A Nanobody Against Acylphosphatase: Reasoning Through Mutations

The target is an acylphosphatase from Bacillaceae, a member of a family of small enzymes that hydrolyse acyl phosphates. The direction of every change in binding below, like every structure, comes from computation and has not been confirmed by experiment.

Target sequence: MECWLMKVYGRVQGVGFRYFTQTEALTLNINGWAKNEDDGTVTVYAIGTASSLEAFLTKVETGPPFAKVKKVTVNKQEEWTNPSTFQIR

The binder is a nanobody, a single antibody domain that contacts its target mainly through three loops, CDR1 to CDR3. Both chains are numbered sequentially from their first residue.

Starting binder sequence: EVQLVESGGGLVQAGESLRLSCAASGSTFSNAQMGWYRQPPGKQREGVAAIISEPLQFYAESVKGRFAISKANAKNTVYLQMNSLRPEDTAVYYCKVQIGRREYWGQGTQVTVSS

Predicted starting complex, target first:
């Protein structure tokens, strides 16, 4: 089990990004949350197996149909708490 | 080679309905994003509706409640049901299929809504 903190850049707010991310996370058994930030980015906090997180990253890099994802940064977390689901914040 | 065949466009009066179809061939589409974009006269192309799966449907605000997208996986076909059409819906409608990083576009079908 690992925890990745991702920051998503591009045209990624107002396009259903967090809903897309939540739905894909549930399919892949990823817990965490997604949040719109004031700077126009989306923050994604994700907990799962390494293989599930790699698959999830591919989905996040693609984004929903009307998004334009320019970049995703990933920072692996040393300490983390496991929420019981994937929330939209 | 991915091929997209669009159909269902035409000339209708305001308030009427049309159903667009886009059949895709040449690849497996179980994970494809499929959808419709339109280009109104003199404007940039804009997203209309898209579907990844039944719970993952996306609509432009201007068409919510009037348009419905659906996908027939067995036929690799995406449909756009357009109800309560308005003159501002007049545009060339394009089918788009996205598989990973690759985008495929149809040739477009004209929808004209007269008052």
């Amino acid at each position: 089990m690992e925890c990745w903190l991702m920051k998503v850049y591009g045209r990624v707010q107002g396009v259903g990004f967090r809903y897309f991310t939540q739905t894909e996370a549930l399919t892949l058994n990823i817990n965490g949350w997604a949040k719109n930030e004031d700077d126009g980015t989306v923050t994604v906090y994700a907990i799962g197996t390494a293989s599930s997180l790699e698959a999830f990253l591919t989905k996040v890099e693609t984004g929903p149909p009307f998004a334009k994802v320019k970049k995703v940064t990933v920072n692996k977390q040393e300490e983390w708490t496991n929420p019981s689901t994937f929330q939209i914040r | 080679e991915v091929q997209l065949v669009e159909s269902g466009g035409g000339l209708v009066q305001a308030g009427e309905s049309l159903r667009l179809s886009c059949a895709a061939s040449g690849s497996t589409f179980s994970n494809a994003q499929m959808g419709w974009y339109r280009q109104p006269p003199g404007k940039q192309r804009e997203g209309v509706a898209a579907i990844i799966s039944e719970p993952l449907q996306f609509y432009a605000e201007s068409v919510k409640g009037r348009f419905a997208i659906s996908k027939a996986n067995a036929k690799n076909t995406v449909y756009l049901q357009m109800n309560s059409l308005r003159p501002e819906d007049t545009a060339v409608y394009y089918c788009k299929v996205q598989i990973g990083r690759r985008e495929y576009w149809g040739q477009g079908t004209q929808v004209t809504v007269s008052s």

The site on the target combines two helical stretches (Tyr19, Phe20, Thr23 and Glu24; Thr58, Glu61 and Thr62) with loops at Val15-Gly16 and Gly63 to Ala67, and Lys68 on a strand. It offers greasy and aromatic surface, exposed loop backbone and a few charges.

In the starting model, the binder's CDR2 does much of the work. Ala50, Ile52 and Phe58 pack around target Pro65, Leu56 sits against Tyr19, Phe20 and Thr23, and the backbone of Pro55 hydrogen-bonds to Tyr19. From CDR1, the Gln33 side chain bonds to the backbone of Gly63; from the framework, Tyr37 does the same at Pro65. Each candidate below mutates the running best, which at first is this starting binder.

1. Tag the variant with aspartate in place of Ala50, tyrosine in place of Ile52 and valine in place of Pro55, all in CDR2, with one of: better, worse, tie. Prediction: Worse, by a large margin; the running best stays. Ala50 packs on target Pro65 and Phe66, and Ile52 on Phe20 and Pro65. The variant's pose is too uncertain to show what replaces these contacts. Placing a charge at 50, against greasy surface, probably hurts, but the three mutations are not separated.

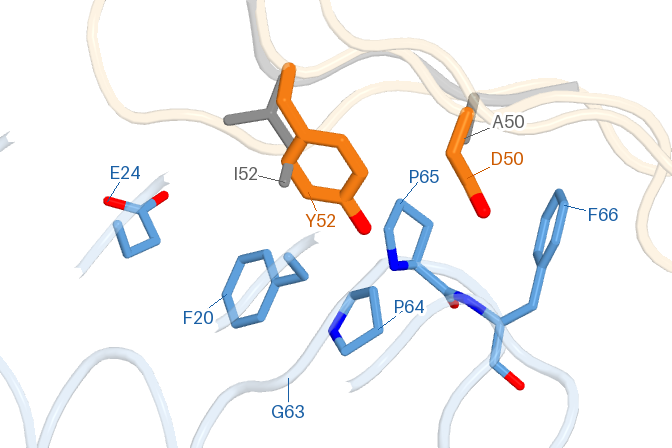
Aspartate 50 and tyrosine 52 laid onto the earlier pose, with the old side chains gray, the new ones orange and the target's residues, including Phe20, Pro65 and Phe66, blue. Only one of the repeated predictions is pictured each time, with dashes for its possible hydrogen bonds; only those that persist from model to model count as bonds in the text.

2. How would aspartate in place of Asn31 (CDR1), tyrosine in place of Leu56 and proline in place of Phe58 (both CDR2) change the binder's engagement with the target? Prediction: It weakens engagement greatly, and the running best is kept. Asn31 only grazes target Lys59, whereas Leu56 and Phe58 both pack closely on the target. Losing the large aromatic ring at 58 may contribute, though the model gives no reliable new contacts and cannot apportion blame.

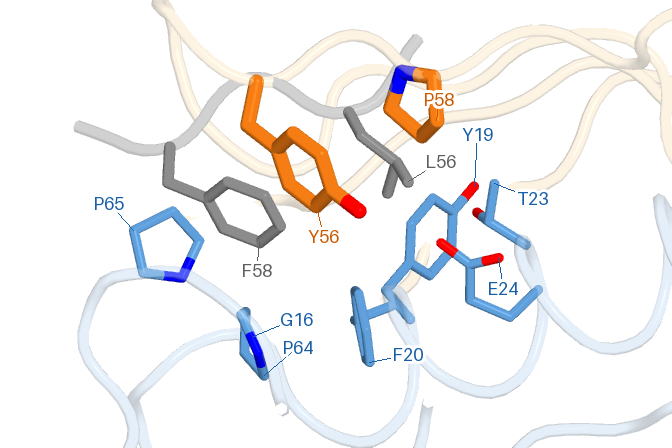
Tyrosine 56 and proline 58 near target Tyr19, Phe20, Pro64 and Pro65.

3. With respect to the target, does the variant with asparagine in place of Pro55, arginine in place of Leu56 (both CDR2) and asparagine in place of Gln98 (CDR3) bind more tightly than the running best? Prediction: No; binding is much weaker, so nothing carries forward. Leu56 lies against target Tyr19, Phe20 and Thr23, and a charged arginine is likely a poor substitute in that largely greasy setting. Gln98 touches Thr62 only lightly. The new arrangement is unresolved, so the mutations share the result.

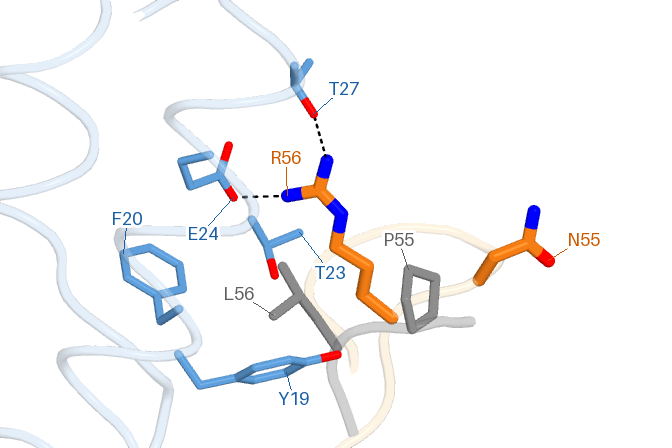
Asparagine 55 and arginine 56 near target Tyr19, Phe20, Thr23 and Glu24.

4. What is the expected binding outcome of tyrosine in place of Leu56 and leucine in place of Tyr59, both in CDR2? Prediction: Probably much diminished binding; the running best stands. Tyr59 has only a marginal contact with target Phe66, while Leu56 packs on three residues of the target's helix. Tyrosine's greater bulk at 56 may not fit there, but the variant's contacts cannot be read with confidence and the pair was tested together.

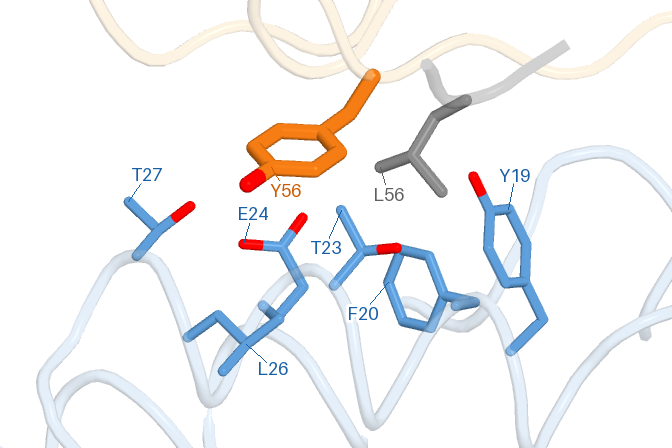
Tyrosine in place of Leu56, with target Tyr19, Phe20, Thr23 and Glu24 among the residues drawn.

5. I was wondering whether you might tell me if asparagine in place of Gln33 (CDR1) together with leucine in place of Phe58 (CDR2) makes this binder a weaker binder of the target. Prediction: Yes, a far weaker binder, and the running best is unchanged. Gln33 reaches the backbone of target Gly63 with its side chain; asparagine is shorter and may fall short. Phe58 packs on Gly16, Pro64, Pro65 and Phe66, where leucine offers no aromatic ring. Which loss matters more is unresolved, as is the new pose.

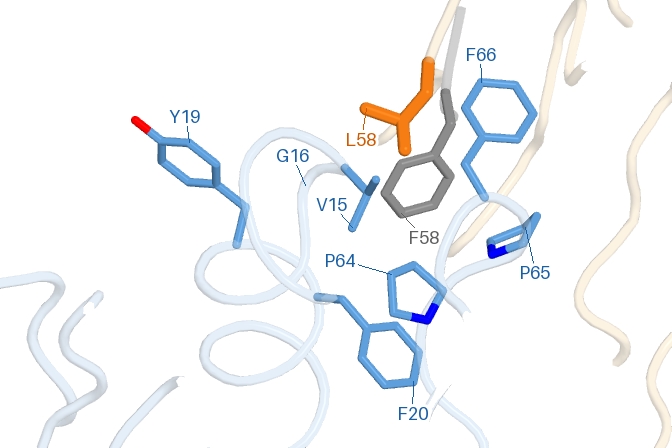
Leucine in place of Phe58 near target Gly16, Pro64, Pro65 and Phe66.

6. Tag the variant with asparagine in place of Phe58 and phenylalanine in place of Tyr59, both in CDR2, with one of: better, worse, tie. Prediction: Tie; the running best is retained. Asn58 still packs on target Pro65 and Phe66 but gives up Gly16 and Pro64. Phe59 grazes Phe66 just as Tyr59 did. Elsewhere the binder loses Tyr37's bond to the Pro65 backbone and Pro55's backbone bond to Tyr19, yet gains Asn31 packing on Lys59 and two hydrogen bonds to Thr62, from Gln98 and Gly100. These gains may offset the losses.

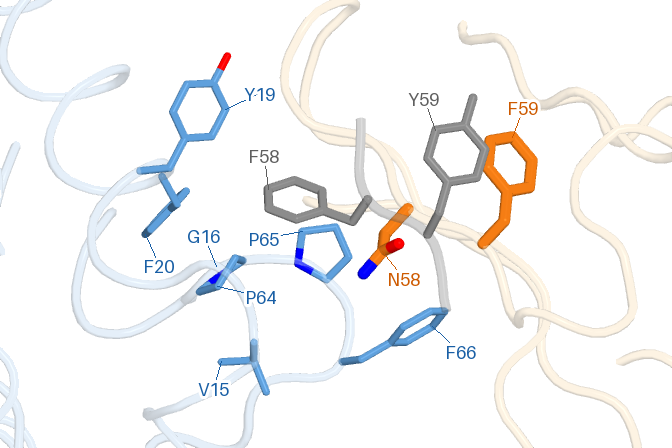
Asparagine 58 and phenylalanine 59 near target Gly16, Pro64, Pro65 and Phe66.

7. How would glycine in place of Pro55 and phenylalanine in place of Tyr59, both in CDR2, change the binder's engagement with the target? Prediction: It leaves engagement essentially unchanged, and neither mutation is adopted. Gly55 keeps the hydrogen bond to target Tyr19, which makes sense because the binder's backbone, not a side chain, forms it. Phe59 again makes only a slight contact with Phe66.

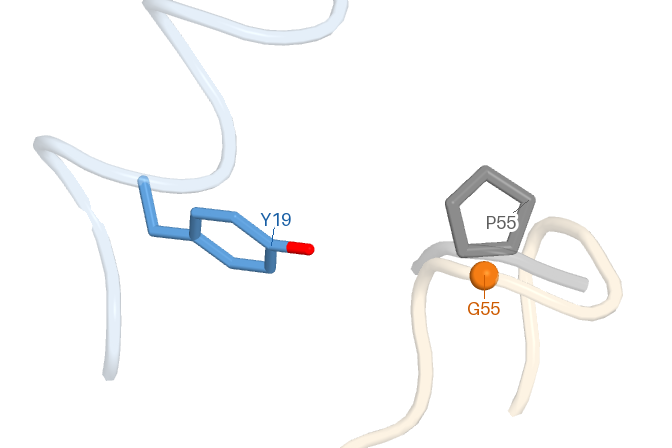
Glycine in place of Pro55 near target Tyr19.

8. With respect to the target, does the variant with leucine in place of Ile52, alanine in place of Pro55 and glycine in place of Tyr59, all in CDR2, bind more tightly than the running best? Prediction: No; binding is weaker, and the running best remains. Ile52 packs on target Phe20 and Pro65. Leucine is equally greasy but differently branched, so its shape may suit the spot less well. With no dependable pose and three simultaneous mutations, that remains a guess.

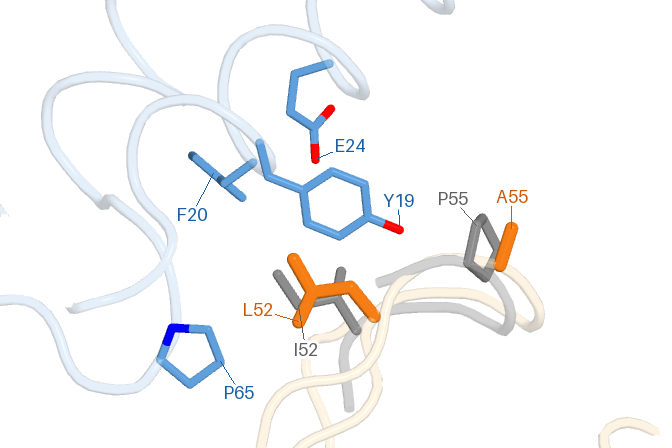
Leucine 52 and alanine 55 near target Tyr19, Phe20, Glu24 and Pro65.

9. What is the expected binding outcome of aspartate in place of Asn31 (CDR1) and leucine in place of Gly100 (CDR3)? Prediction: Probably unchanged binding, so the running best holds. Asp31 loses Asn31's faint contact with target Lys59, and Leu100 touches Thr62 no more firmly than Gly100 did. Neither position contributes much before or after, which is consistent with the tie.

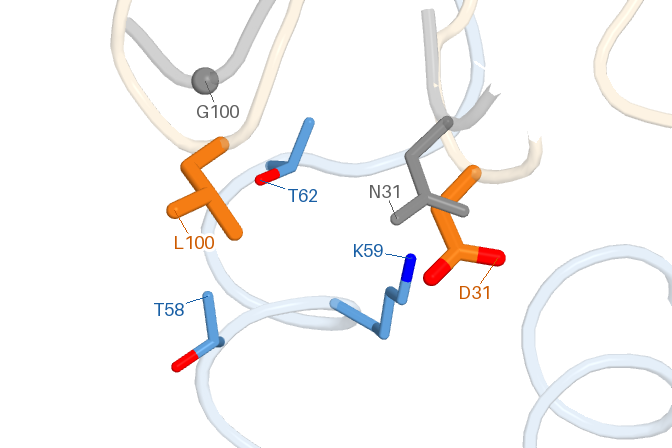
Aspartate 31 and leucine 100 near target Thr58, Lys59 and Thr62.

10. I was wondering whether you might tell me if tyrosine in place of Leu56 (CDR2) with threonine in place of Gln98 (CDR3) makes this binder a weaker binder of the target. Prediction: Yes, a much weaker binder; the running best stays. Leu56 has the substantial contacts, with target Tyr19, Phe20 and Thr23, while Gln98 merely brushes Thr62. Tyrosine's size and polar hydroxyl may again sit badly at 56, but threonine's share cannot be excluded and the new contacts are unclear.

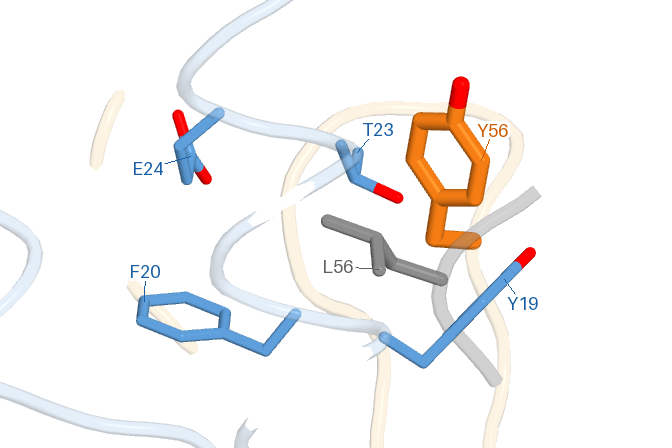
Tyrosine in place of Leu56 near target Tyr19, Phe20, Thr23 and Glu24.

11. Tag the variant with tyrosine in place of Ile52 and glycine in place of Phe58, both in CDR2, with one of: better, worse, tie. Prediction: Worse, and the running best is kept. Both original side chains pack on target Pro65, with Ile52 also meeting Phe20 and Phe58 also meeting Gly16, Pro64 and Phe66. Glycine has no side chain to cover that surface, a likely cost, though tyrosine at 52 may add its own. The pose is not trustworthy enough to tell.

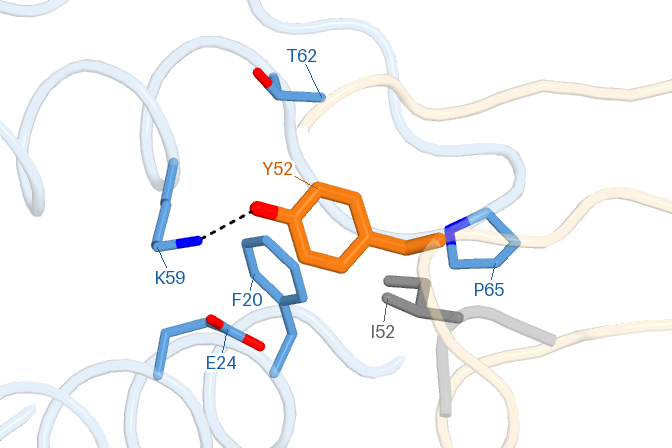
Tyrosine in place of Ile52, with target Phe20, Glu24 and Pro65 among the residues drawn.

12. How would isoleucine in place of Gln33 (CDR1) and tryptophan in place of Tyr59 (CDR2) change the binder's engagement with the target? Prediction: It weakens engagement, and the running best is unchanged. Here the contacts are legible: Ile33 still packs on target Pro65 but loses the hydrogen bond to the Gly63 backbone, since its side chain is nonpolar. Trp59 gains nothing over Tyr59's slight touch on Phe66. The lost bond is a plausible cause, not an isolated one.

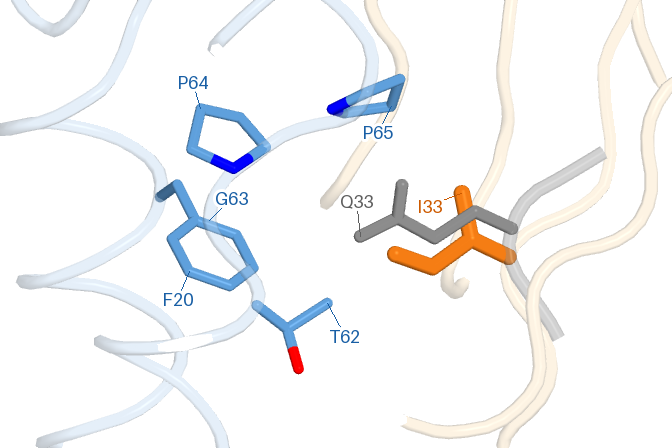
Isoleucine in place of Gln33, with target Gly63, Pro64 and Pro65 among the residues drawn.

13. With respect to the target, does the variant with proline in place of Ala50 and threonine in place of Leu56, both in CDR2, bind more tightly than the running best? Prediction: No; binding is far weaker, and neither mutation is kept. Threonine is smaller and more polar than leucine, so it probably covers less of target Tyr19, Phe20 and Thr23. Proline also replaces an alanine that packs on Pro65 and Phe66. The model does not settle on a pose that would separate the two.

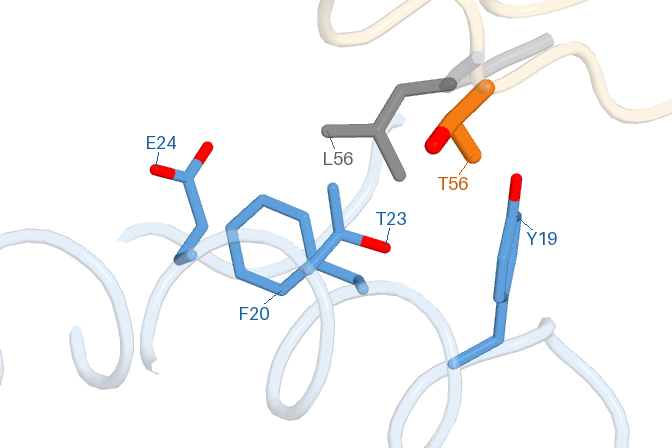
Threonine in place of Leu56, laid onto the earlier pose, near target Tyr19, Phe20, Thr23 and Glu24.

14. What is the expected binding outcome of valine in place of Ala50 and aspartate in place of Pro55, both in CDR2? Prediction: Probably greatly diminished binding; the running best stands. Ala50 is small and rests on target Pro65 and Phe66, so valine's extra bulk may be hard to accommodate. Aspartate also brings a charge to 55, beside Tyr19. Either could matter, and the uncertain model does not decide.

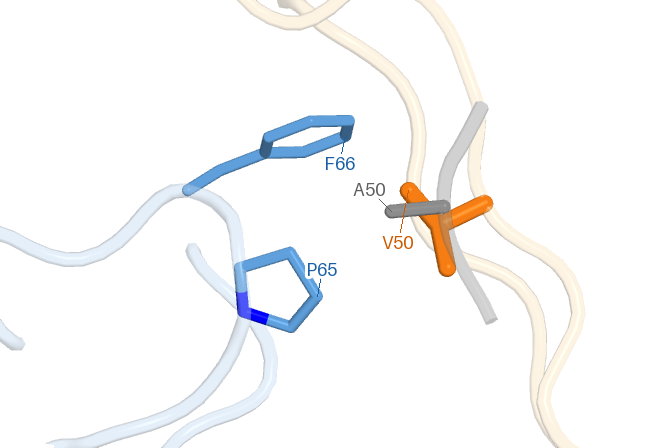
Valine in place of Ala50 near target Pro65 and Phe66.

15. I was wondering whether you might tell me if tryptophan in place of Gln33 (CDR1), tryptophan in place of Phe58 (CDR2) and aspartate in place of Lys96 (CDR3) make this binder a weaker binder of the target. Prediction: Yes, a far weaker binder, so the running best remains. Trp33 lacks the amide that Gln33 uses to reach the Gly63 backbone, and Trp58 may be too large for Phe58's place. Lys96 has no steady contact to lose. The three effects stay entangled, without a firm pose.

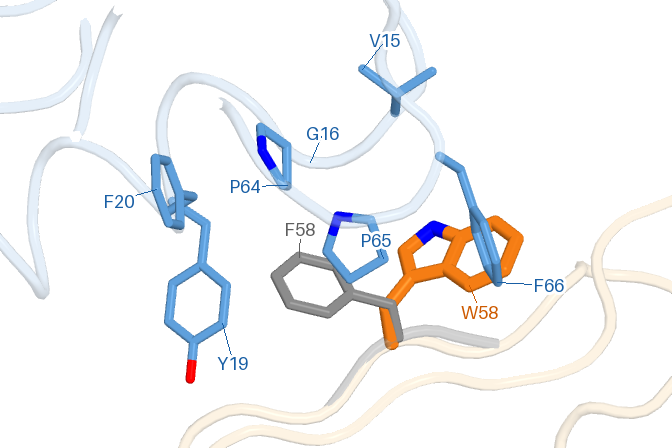
Tryptophan in place of Phe58, laid onto the earlier pose, with target Gly16, Pro64, Pro65 and Phe66 among the residues drawn.

16. Tag the variant with aspartate in place of Thr28 (CDR1) and tyrosine in place of Gly100 (CDR3) with one of: better, worse, tie. Prediction: Better; both mutations carry forward into a new running best. Gly100 scarcely meets target Thr62, whereas Tyr100 packs on Thr58 and hydrogen-bonds to Glu61. A large side chain with a polar hydroxyl can plausibly do both. Asp28, like Thr28, has no steady contact, so any contribution from it is not visible.

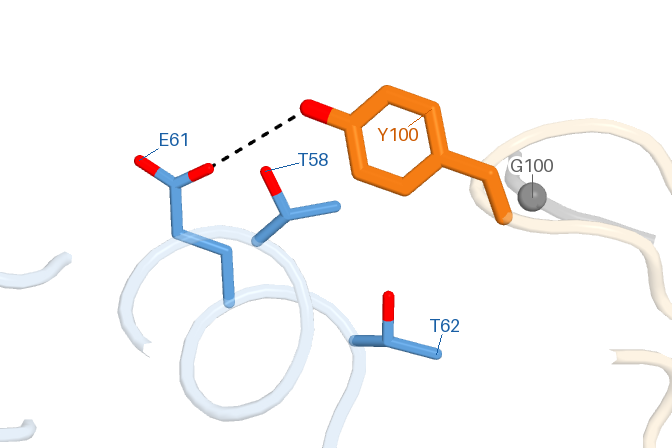
Tyrosine in place of Gly100 near target Thr58, Glu61 and Thr62.

17. How would proline in place of Leu56, leucine in place of Phe58 and aspartate in place of Tyr59, all in CDR2, change the binder's engagement with the target? Prediction: It weakens engagement severely, and the running best, with Asp28 and Tyr100, is kept. Leu56 packs on target Tyr19, Phe20 and Thr23, and Phe58 on Pro64, Pro65 and Phe66. Disturbing two packing positions at once is a likely problem, but no clear pose shows how the three mutations divide it.

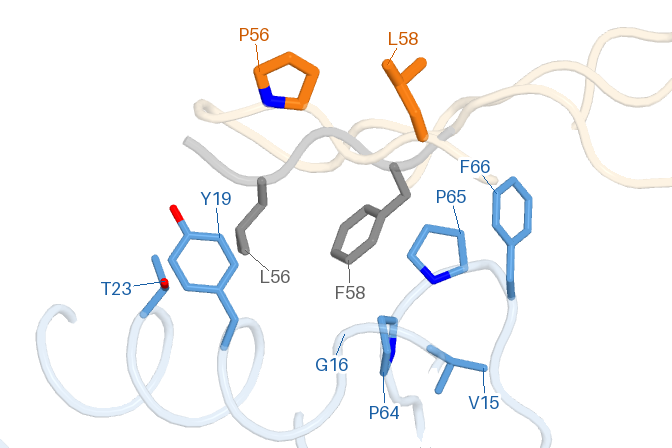
Proline 56 and leucine 58, laid onto the earlier pose, with target Tyr19, Thr23, Pro64 and Pro65 among the residues drawn.

18. With respect to the target, does the variant with glycine in place of Ala50 (CDR2) and lysine in place of Arg101 (CDR3) bind more tightly than the running best? Prediction: Yes, it binds more tightly, and both mutations join the running best. The direct contacts do not explain this: Gly50 touches target Pro65 and Phe66 less than Ala50 did, and Lys101 loses Arg101's light contact with Glu61. Gains appear elsewhere, with Leu56 packing on Glu24 and binder Glu103 forming a salt bridge with Lys68. These may compensate.

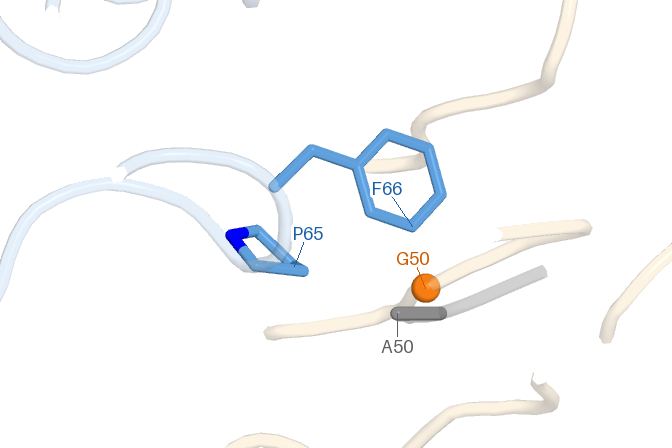
Glycine in place of Ala50 near target Pro65 and Phe66.

19. What is the expected binding outcome of valine in place of Ile52, isoleucine in place of Gln57 (both CDR2) and lysine in place of Gln98 (CDR3)? Prediction: Probably improved binding; all three mutations are carried forward. Val52 keeps the packing on target Phe20 and Pro65, and position 57 has no steady contact either way. Lys98 changes most, packing on Thr62 and hydrogen-bonding to the backbone of Thr62, Pro64 and Ala67. Its long, charged side chain suits exposed backbone, a likely benefit despite lost packing by Leu56 on Glu24 and Phe58 on Phe66.

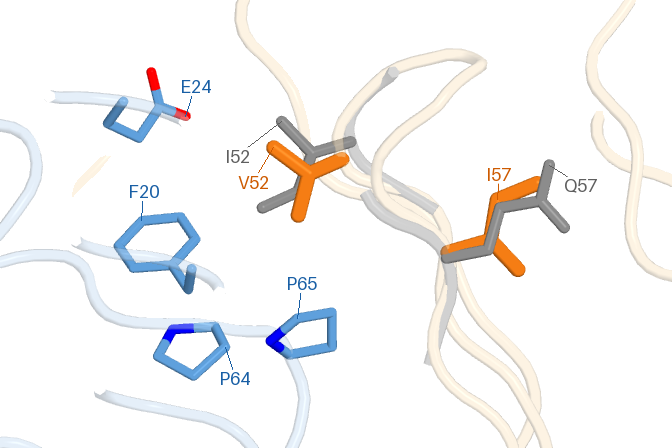
Valine 52 and isoleucine 57 near target Phe20, Glu24, Pro64 and Pro65.

This last candidate is the overall best, predicted to bind far better than the starting binder, with moderate confidence in its modelled interface. It carries Asp28, Gly50, Val52, Ile57, Lys98, Tyr100 and Lys101.

Final binder sequence: EVQLVESGGGLVQAGESLRLSCAASGSDFSNAQMGWYRQPPGKQREGVAGIVSEPLIFYAESVKGRFAISKANAKNTVYLQMNSLRPEDTAVYYCKVKIYKREYWGQGTQVTVSS

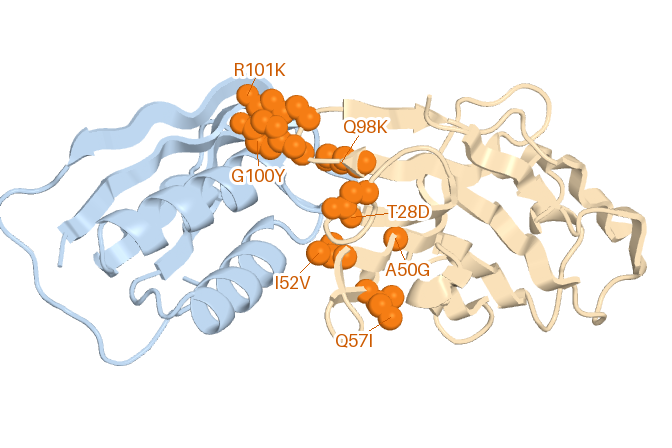
The whole final complex, with the target pale blue, the binder pale orange and the side chains that differ from the start shown as orange spheres.

What does this target want from a binder? The predictions favor leucine at 56, against Tyr19, Phe20 and Thr23: every candidate that replaces it falls far behind, though always alongside other mutations. Position 52 favors a compact, branched, greasy side chain; valine appears in a winning combination, while tyrosine and leucine appear only in losing ones. Position 50 seems to want something very small, since glycine is tolerated but aspartate, valine and proline all accompany large losses.

Phenylalanine at 58 is a sound default against the proline-rich loop, yet asparagine manages a tie, so the ring is not strictly essential. Glutamine at 33 is worth keeping for its bond to the Gly63 backbone. At 55, glycine can stand in for proline and preserve the backbone bond to Tyr19. Position 59 offers little: phenylalanine is neutral, and no mutation there brings a gain.

The clearest openings lie in CDR3. Tyrosine at 100 engages Thr58 and Glu61, where leucine adds nothing, and lysine at 98 reaches the backbone of the 62 to 67 stretch. Both come from combinations, so their individual worth remains an inference. Overall, the predictions favor preserving the greasy CDR2 core, avoiding charge or extra bulk within it, and adding longer, polar-tipped side chains from CDR3.